Q: The target is a bacterial protein, the phage ABA sandwich domain-containing protein.

Target sequence: MPTQLYSMIMRDGSRHFGGLPQTRLWYDIRDHTEKLAGAKLTGFVTDHVTEAWIDFEYRGYKFSINDQYGEYWFFVEDPTCPDEILAQVLAHYSLLLEGERDGQ

Starting minibinder: MLSREEEKEIKIKELREIFREKQRELYRQLKEVEENGGKISKEEAFILFYEIDQEYKEELEKIL

Structure prediction before any mutation:
């Protein structure tokens, strides 16, 4: 089943809209961004030990992914971004992160 | 003299410890509020940790 969307708003105005299990390393997440048609990787920052931040643009909206507590957490800068677009983003990464967990 | 990469690694290790200490201090403060009868929602706690995480990213970018 698809992951449900969250509506938590950060103080900078961005929306935390989803989380997926951290079954792959940050570098795989970065590379998977380039496989989303119409997406453009705009930032990749990591200390190579504990944290990574992946930024990209998709369908005119800015997205961020970071890792906390064994999950990748997904953010969109503009909280008015339509849910359909948010769901497309989560579905794209779910193919990588949950498909492999299902024994692939 | 240390190499450029070794100097960056030392700075990154120091920065990482500073921000881990900030996270531990925030966690300690949140527990103290709960012990004194206060309430902090999961969303409020997440937002505060998110801000520490964003500060770490910004400082790390200055080194890299």

A: The structures and binding changes here are what a computational model predicts, not what anyone has observed.

Q: Binder K57, on helix 2, lies against target V45 and W53 and forms a salt bridge with D55. What is the expected outcome of K57→R?

A: Binding likely improves, and this variant becomes the template. Arginine keeps the W53 contact and the salt bridge. Its broad, flat charged group may suit an aromatic ring beside a carboxylate better than lysine's tip does.

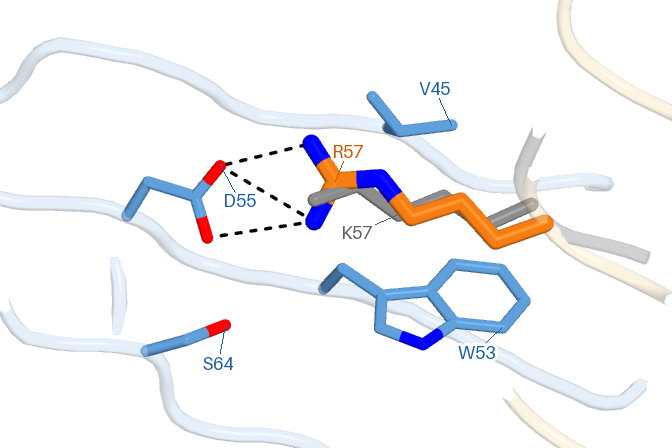
K57→R near target V45, W53 and D55, with the old side chain gray, the new one orange and target residues blue. Dashes in these pictures mark polar contacts in a single prediction; some don't hold up in repeat predictions, and the text doesn't count them.

Q: Binder I47 touches target M10 and R11. Binder D53 hydrogen-bonds to target W53 and Q68, close to target E51. Do I47→Q and D53→S together qualify as an improvement?

A: They do; predicted binding rises, and both join the template. Q47 keeps its neighbors and adds hydrogen bonds to the backbone of target I9 and R11. S53 removes a like-charge pairing and hydrogen-bonds to target E51, N66 and Q68. Either swap could be responsible.

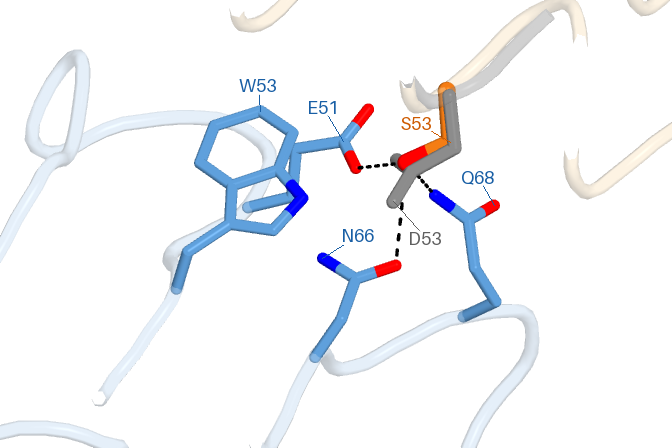
D53→S among target E51, W53, N66 and Q68.

Q: Does R57→N, replacing the binder's partner for target V45, W53 and D55, make it less effective?

A: Yes, far less in the prediction, with no reliable bound arrangement. Asparagine is probably too short to cover W53, and it has no charge to offer D55.

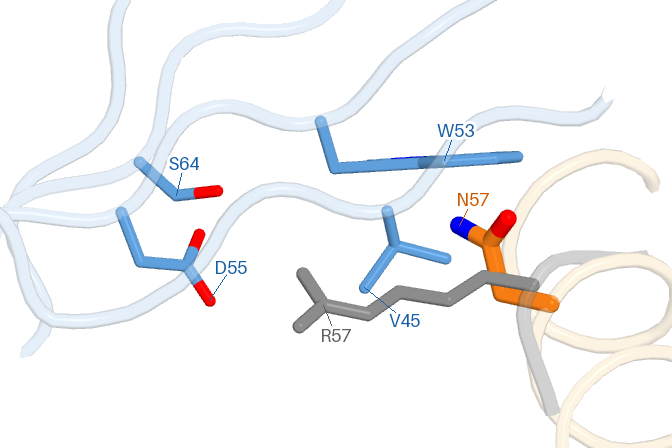
R57→N, overlaid on the template's pose, near target V45, W53 and D55.

Q: What is expected from E43→H, Y50→W, R57→F and L60→V together? In that order, the old residues touch target M8; M10, D12 and F75; V45, W53 and D55; and T46 and D47.

A: Binding is likely much impaired, and the model cannot place the binder with confidence. Losing arginine's charge is a plausible cause, but the four swaps cannot be separated.

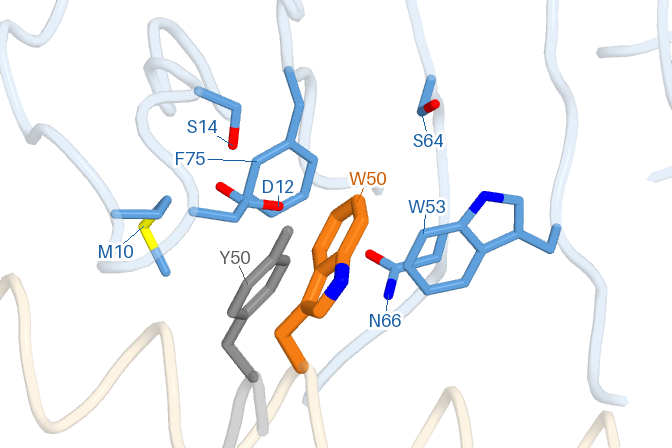
Y50→W near target M10, D12, S14 and F75.

Q: Binder E43 and E61 touch target M8 and V45, S53 bonds to target E51, N66 and Q68, and R57 pairs with D55. Does combining E43→S, S53→L, R57→K and E61→D make the cut?

A: No, predicted binding falls sharply. S43 and D61 only graze their partners, and L53 rests on Q68 without serine's hydrogen bonds. K57 keeps the salt bridge, though lysine was already the less favored choice. Several losses may add up.

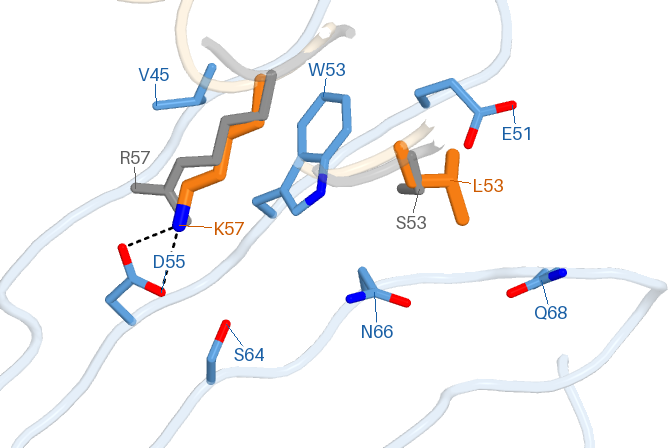
R57→K and S53→L near target E51, W53, D55, N66 and Q68.

Q: Does E43→K alone, against target M8, weaken the binder?

A: No, it is predicted to be about equally effective, and the template keeps E43. Lysine also leans on M8, suggesting that the side chain's carbon stem matters more than its charge.

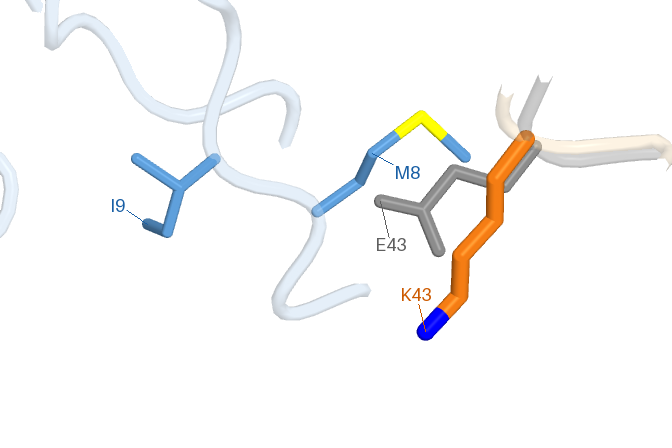
E43→K beside target M8 and I9.

Q: What is the forecast for R57→Y, at the position facing target V45, W53 and D55?

A: Binding is likely far weaker, with no dependable pose. An aromatic ring apparently cannot stand in for a long, positive side chain reaching D55.

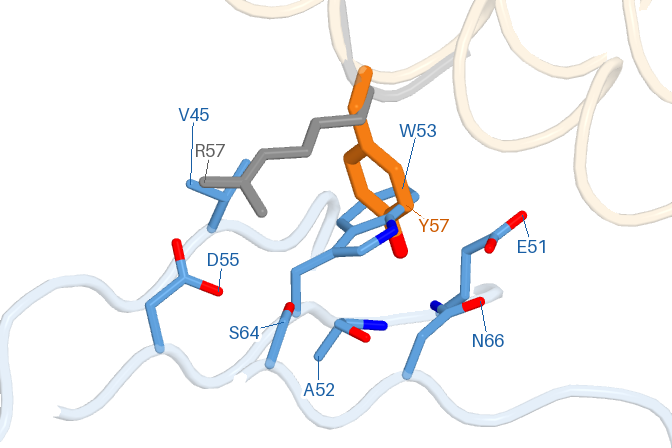
R57→Y, overlaid on the template's pose, near target V45, W53 and D55.

Q: Binder R16, on helix 1, rests on target V49 and T50. Is R16→Y worth keeping?

A: No, predicted binding goes down. Tyrosine keeps T50 but loses V49. Flexible arginine may follow this loop better, and its charge may suit nearby target D47.

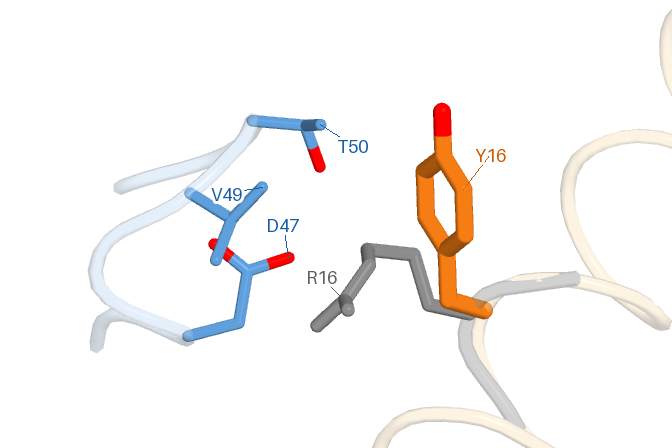
R16→Y near target D47, V49 and T50.

Q: Binder L60 sits against target T46 and D47. Does L60→K make binding less effective?

A: Yes, much less, by the prediction. Lysine shifts to target V45 and forms a salt bridge with target E51, while binder Y56 loses contact with target W53. The new charge pair seemingly cannot repay the lost nonpolar packing.

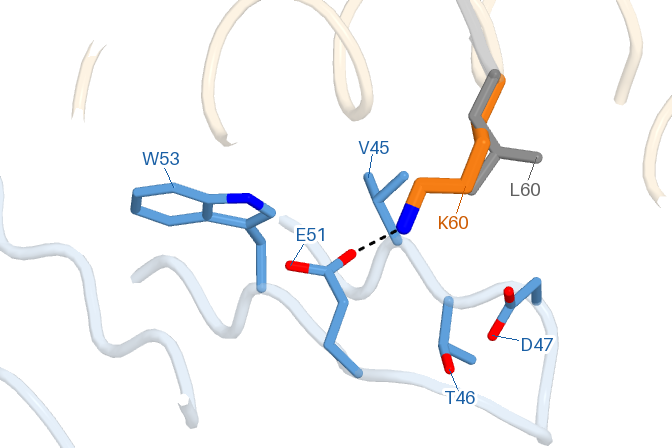
L60→K near target V45, T46, D47 and E51.

Q: Binder Q23, on helix 1, only brushes target E51, Q68 and Y69. What should Q23→H do?

A: Binding is likely comparable, so Q23 stays. Histidine gains a hydrogen bond to Y69, but a bond at the interface's edge may be worth little more than one to water.

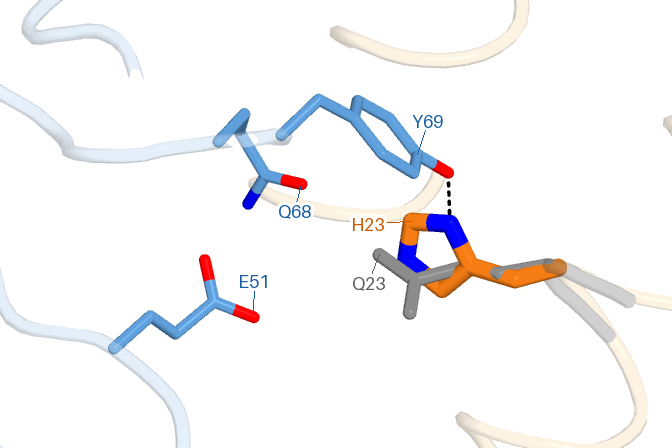
Q23→H near target E51, Q68 and Y69.

Q: Binder Y56 hydrogen-bonds to target D47 and lies against it and W53. Does Y56→V count as a gain?

A: No, expected binding drops. Valine still touches W53 but loses D47, and binder S53 loses its bond to target E51. Tyrosine's reach and hydroxyl probably both matter.

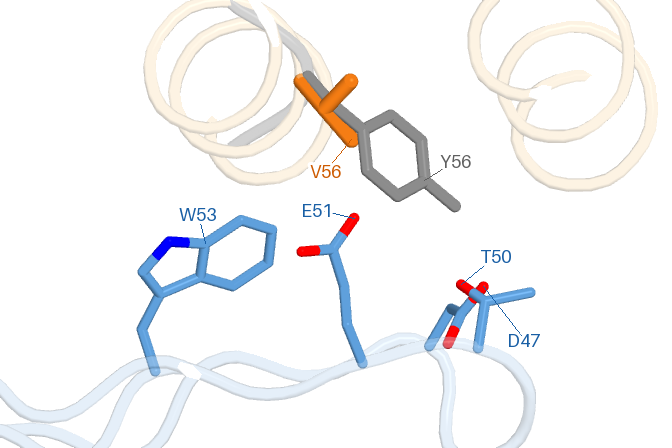
Y56→V near target D47, E51 and W53.

Q: Binder F46 contacts target M8, M10, H16, W73 and F75, while Y27, Q29 and L30 on helix 1 have no lasting partners. Do Y27→Q, Q29→R, L30→I and F46→K together weaken binding?

A: No, predicted binding strengthens, and all four enter the template. K46 gives up M10 and F75, keeps M8 and W73, and hydrogen-bonds to H16. Q27 grazes target Y69, while R29 and I30 make no steady contact. Lysine may supply both a nonpolar stem and a useful polar tip, but its share of the gain is unknown.

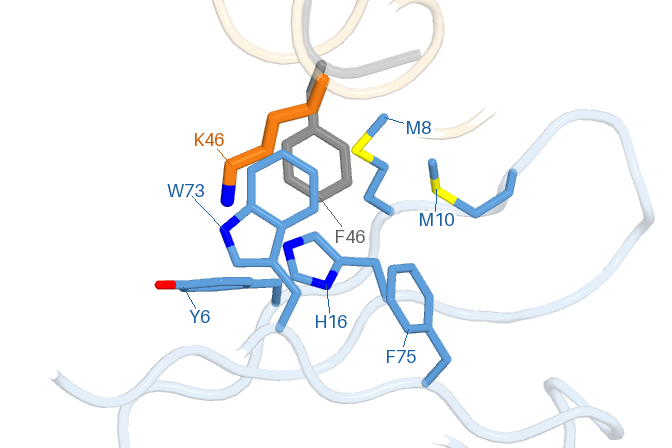
F46→K near target M8, M10, H16, W73 and F75.

Q: Binder E44 pairs with target R11, which L48 skims. S53 bonds to target E51, N66 and Q68, and R57 pairs with D55. What is expected from E44→D, L48→K, S53→M and R57→F?

A: Binding is likely much impaired, and the binder docks differently. D44 and K48 make no steady contact, M53 lies on target W53 and F75, and F57 moves to M10, D12 and F75. Losing several polar anchors may be what displaces the helix.

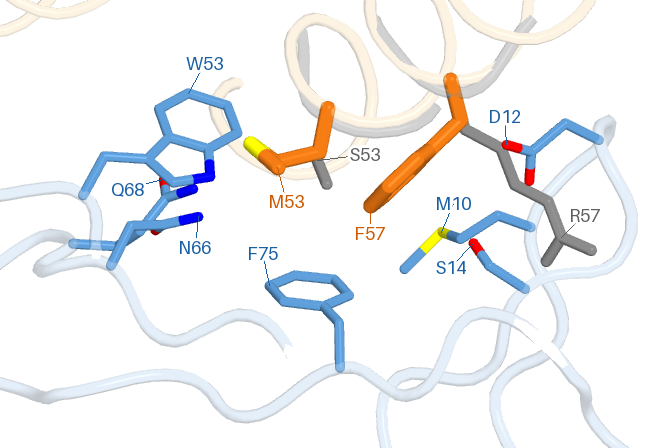
S53→M and R57→F, with the template overlaid on the new pose, near target M10, D12, W53 and F75.

Q: Binder Y56 touches target D47, E51 and W53. Does Y56→D earn a place?

A: No, predicted binding plunges, and no convincing pose emerges. Aspartate removes the ring, as valine did, and probably adds repulsion from those two acidic residues.

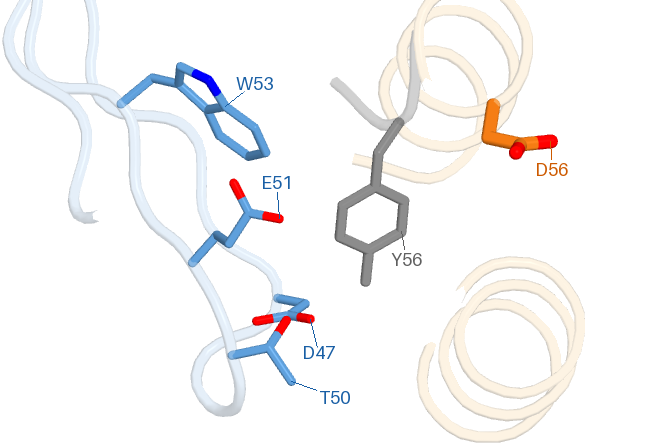
Y56→D, overlaid on the template's pose, near target D47, E51 and W53.

Q: Binder F19, on helix 1, has no consistent target contact. Does F19→Y cost anything?

A: No, predicted binding is about level, and F19 stays. Tyrosine finds no steady partner either, so its hydroxyl likely has little to add.

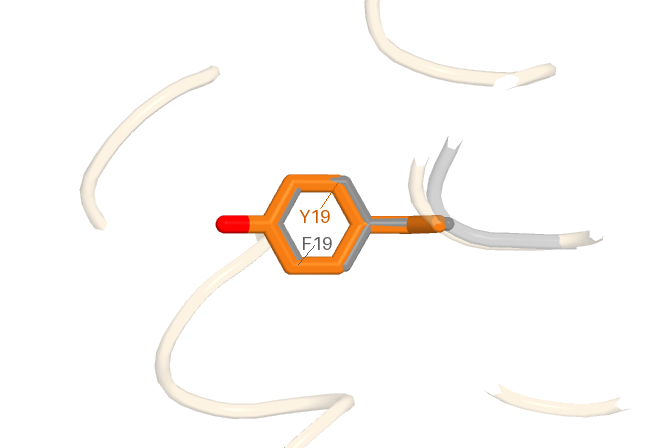
F19→Y, with no target residue close enough to draw.

Q: Binder R20 and E61 touch target T50 and V45, while binder E51 and R57 pair with target R11 and D55. What is the outlook for R20→Y, E51→R, R57→E and E61→D?

A: Binding is likely far worse, and the binder's placement is uncertain. Two salt bridges would become like-charge pairings, a plausible cause, though no swap is isolated.

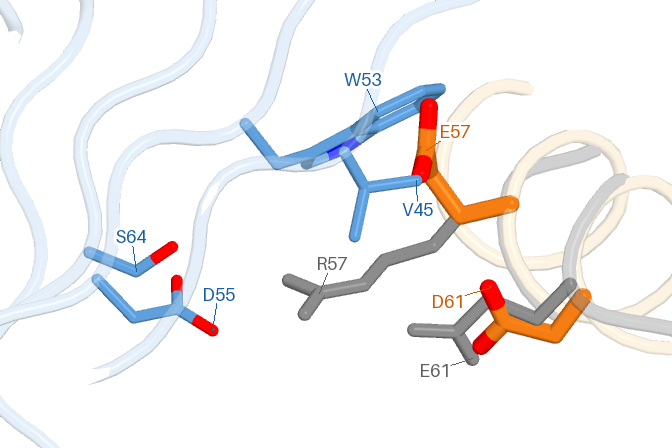
R57→E and E61→D, overlaid on the template's pose, near target V45, W53 and D55.

Q: Binder F49, on helix 2, rests on target Y69. Does F49→I qualify as an improvement?

A: It does; predicted binding goes up, and it joins the template. Isoleucine touches target Q68 and W73 as well as Y69, and binder Q47 now reaches target M8. The smaller, branched side chain may let the helix settle closer.

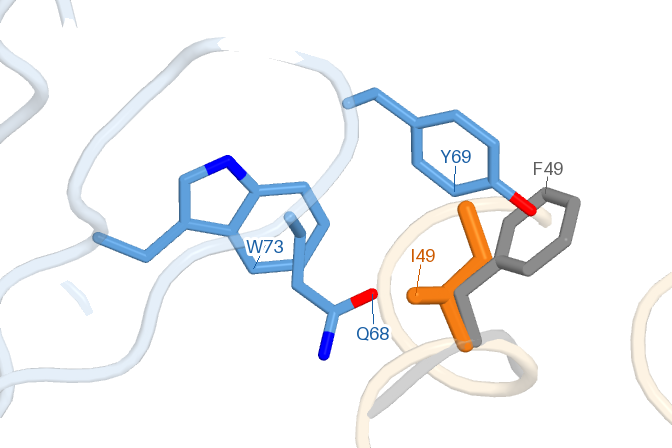
F49→I near target Q68, Y69 and W73.

Q: Which design comes out best?

A: That last template, which is predicted to bind far better than the start, with a confidently modelled interface. It carries Y27→Q, Q29→R, L30→I, F46→K, I47→Q, F49→I, D53→S and K57→R.

Final sequence: MLSREEEKEIKIKELREIFREKQRELQRRIKEVEENGGKISKEEAKQLIYEISQEYREELEKIL

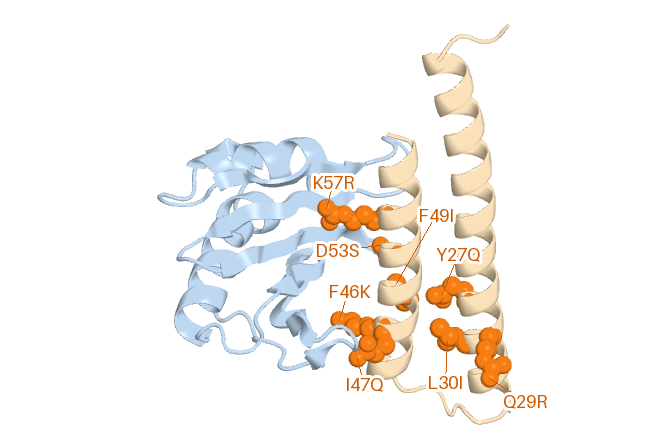
The final complex, with the target pale blue, the binder pale orange and side chains that differ from the start as orange spheres.

Q: What does this target want from a binder?

A: The predictions favor helix 2 laid across the target's strands, with helix 1 adding R16 against the V49 and T50 loop. Single swaps support arginine at binder position 57 for target W53 and D55, tyrosine at 56 for target D47 and W53, leucine at 60 for target T46 and D47, and isoleucine at 49 for target Q68, Y69 and W73.

Grouped swaps point, less certainly, to a small polar serine at 53, glutamine at 47 for backbone hydrogen bonds, and lysine at 46 beside target H16. Binder Y50 covers target M10, D12 and F75, and binder E44 and E51 pair with target R11, though none is changed alone. Positions 19, 23 and 43 tolerate the single swaps tried.

The predictions argue against losing the positive charge at 57, shrinking 56 or making it acidic, and putting lysine at 60 or tyrosine at 16. A new hydrogen bond or salt bridge does not by itself bring better predicted binding.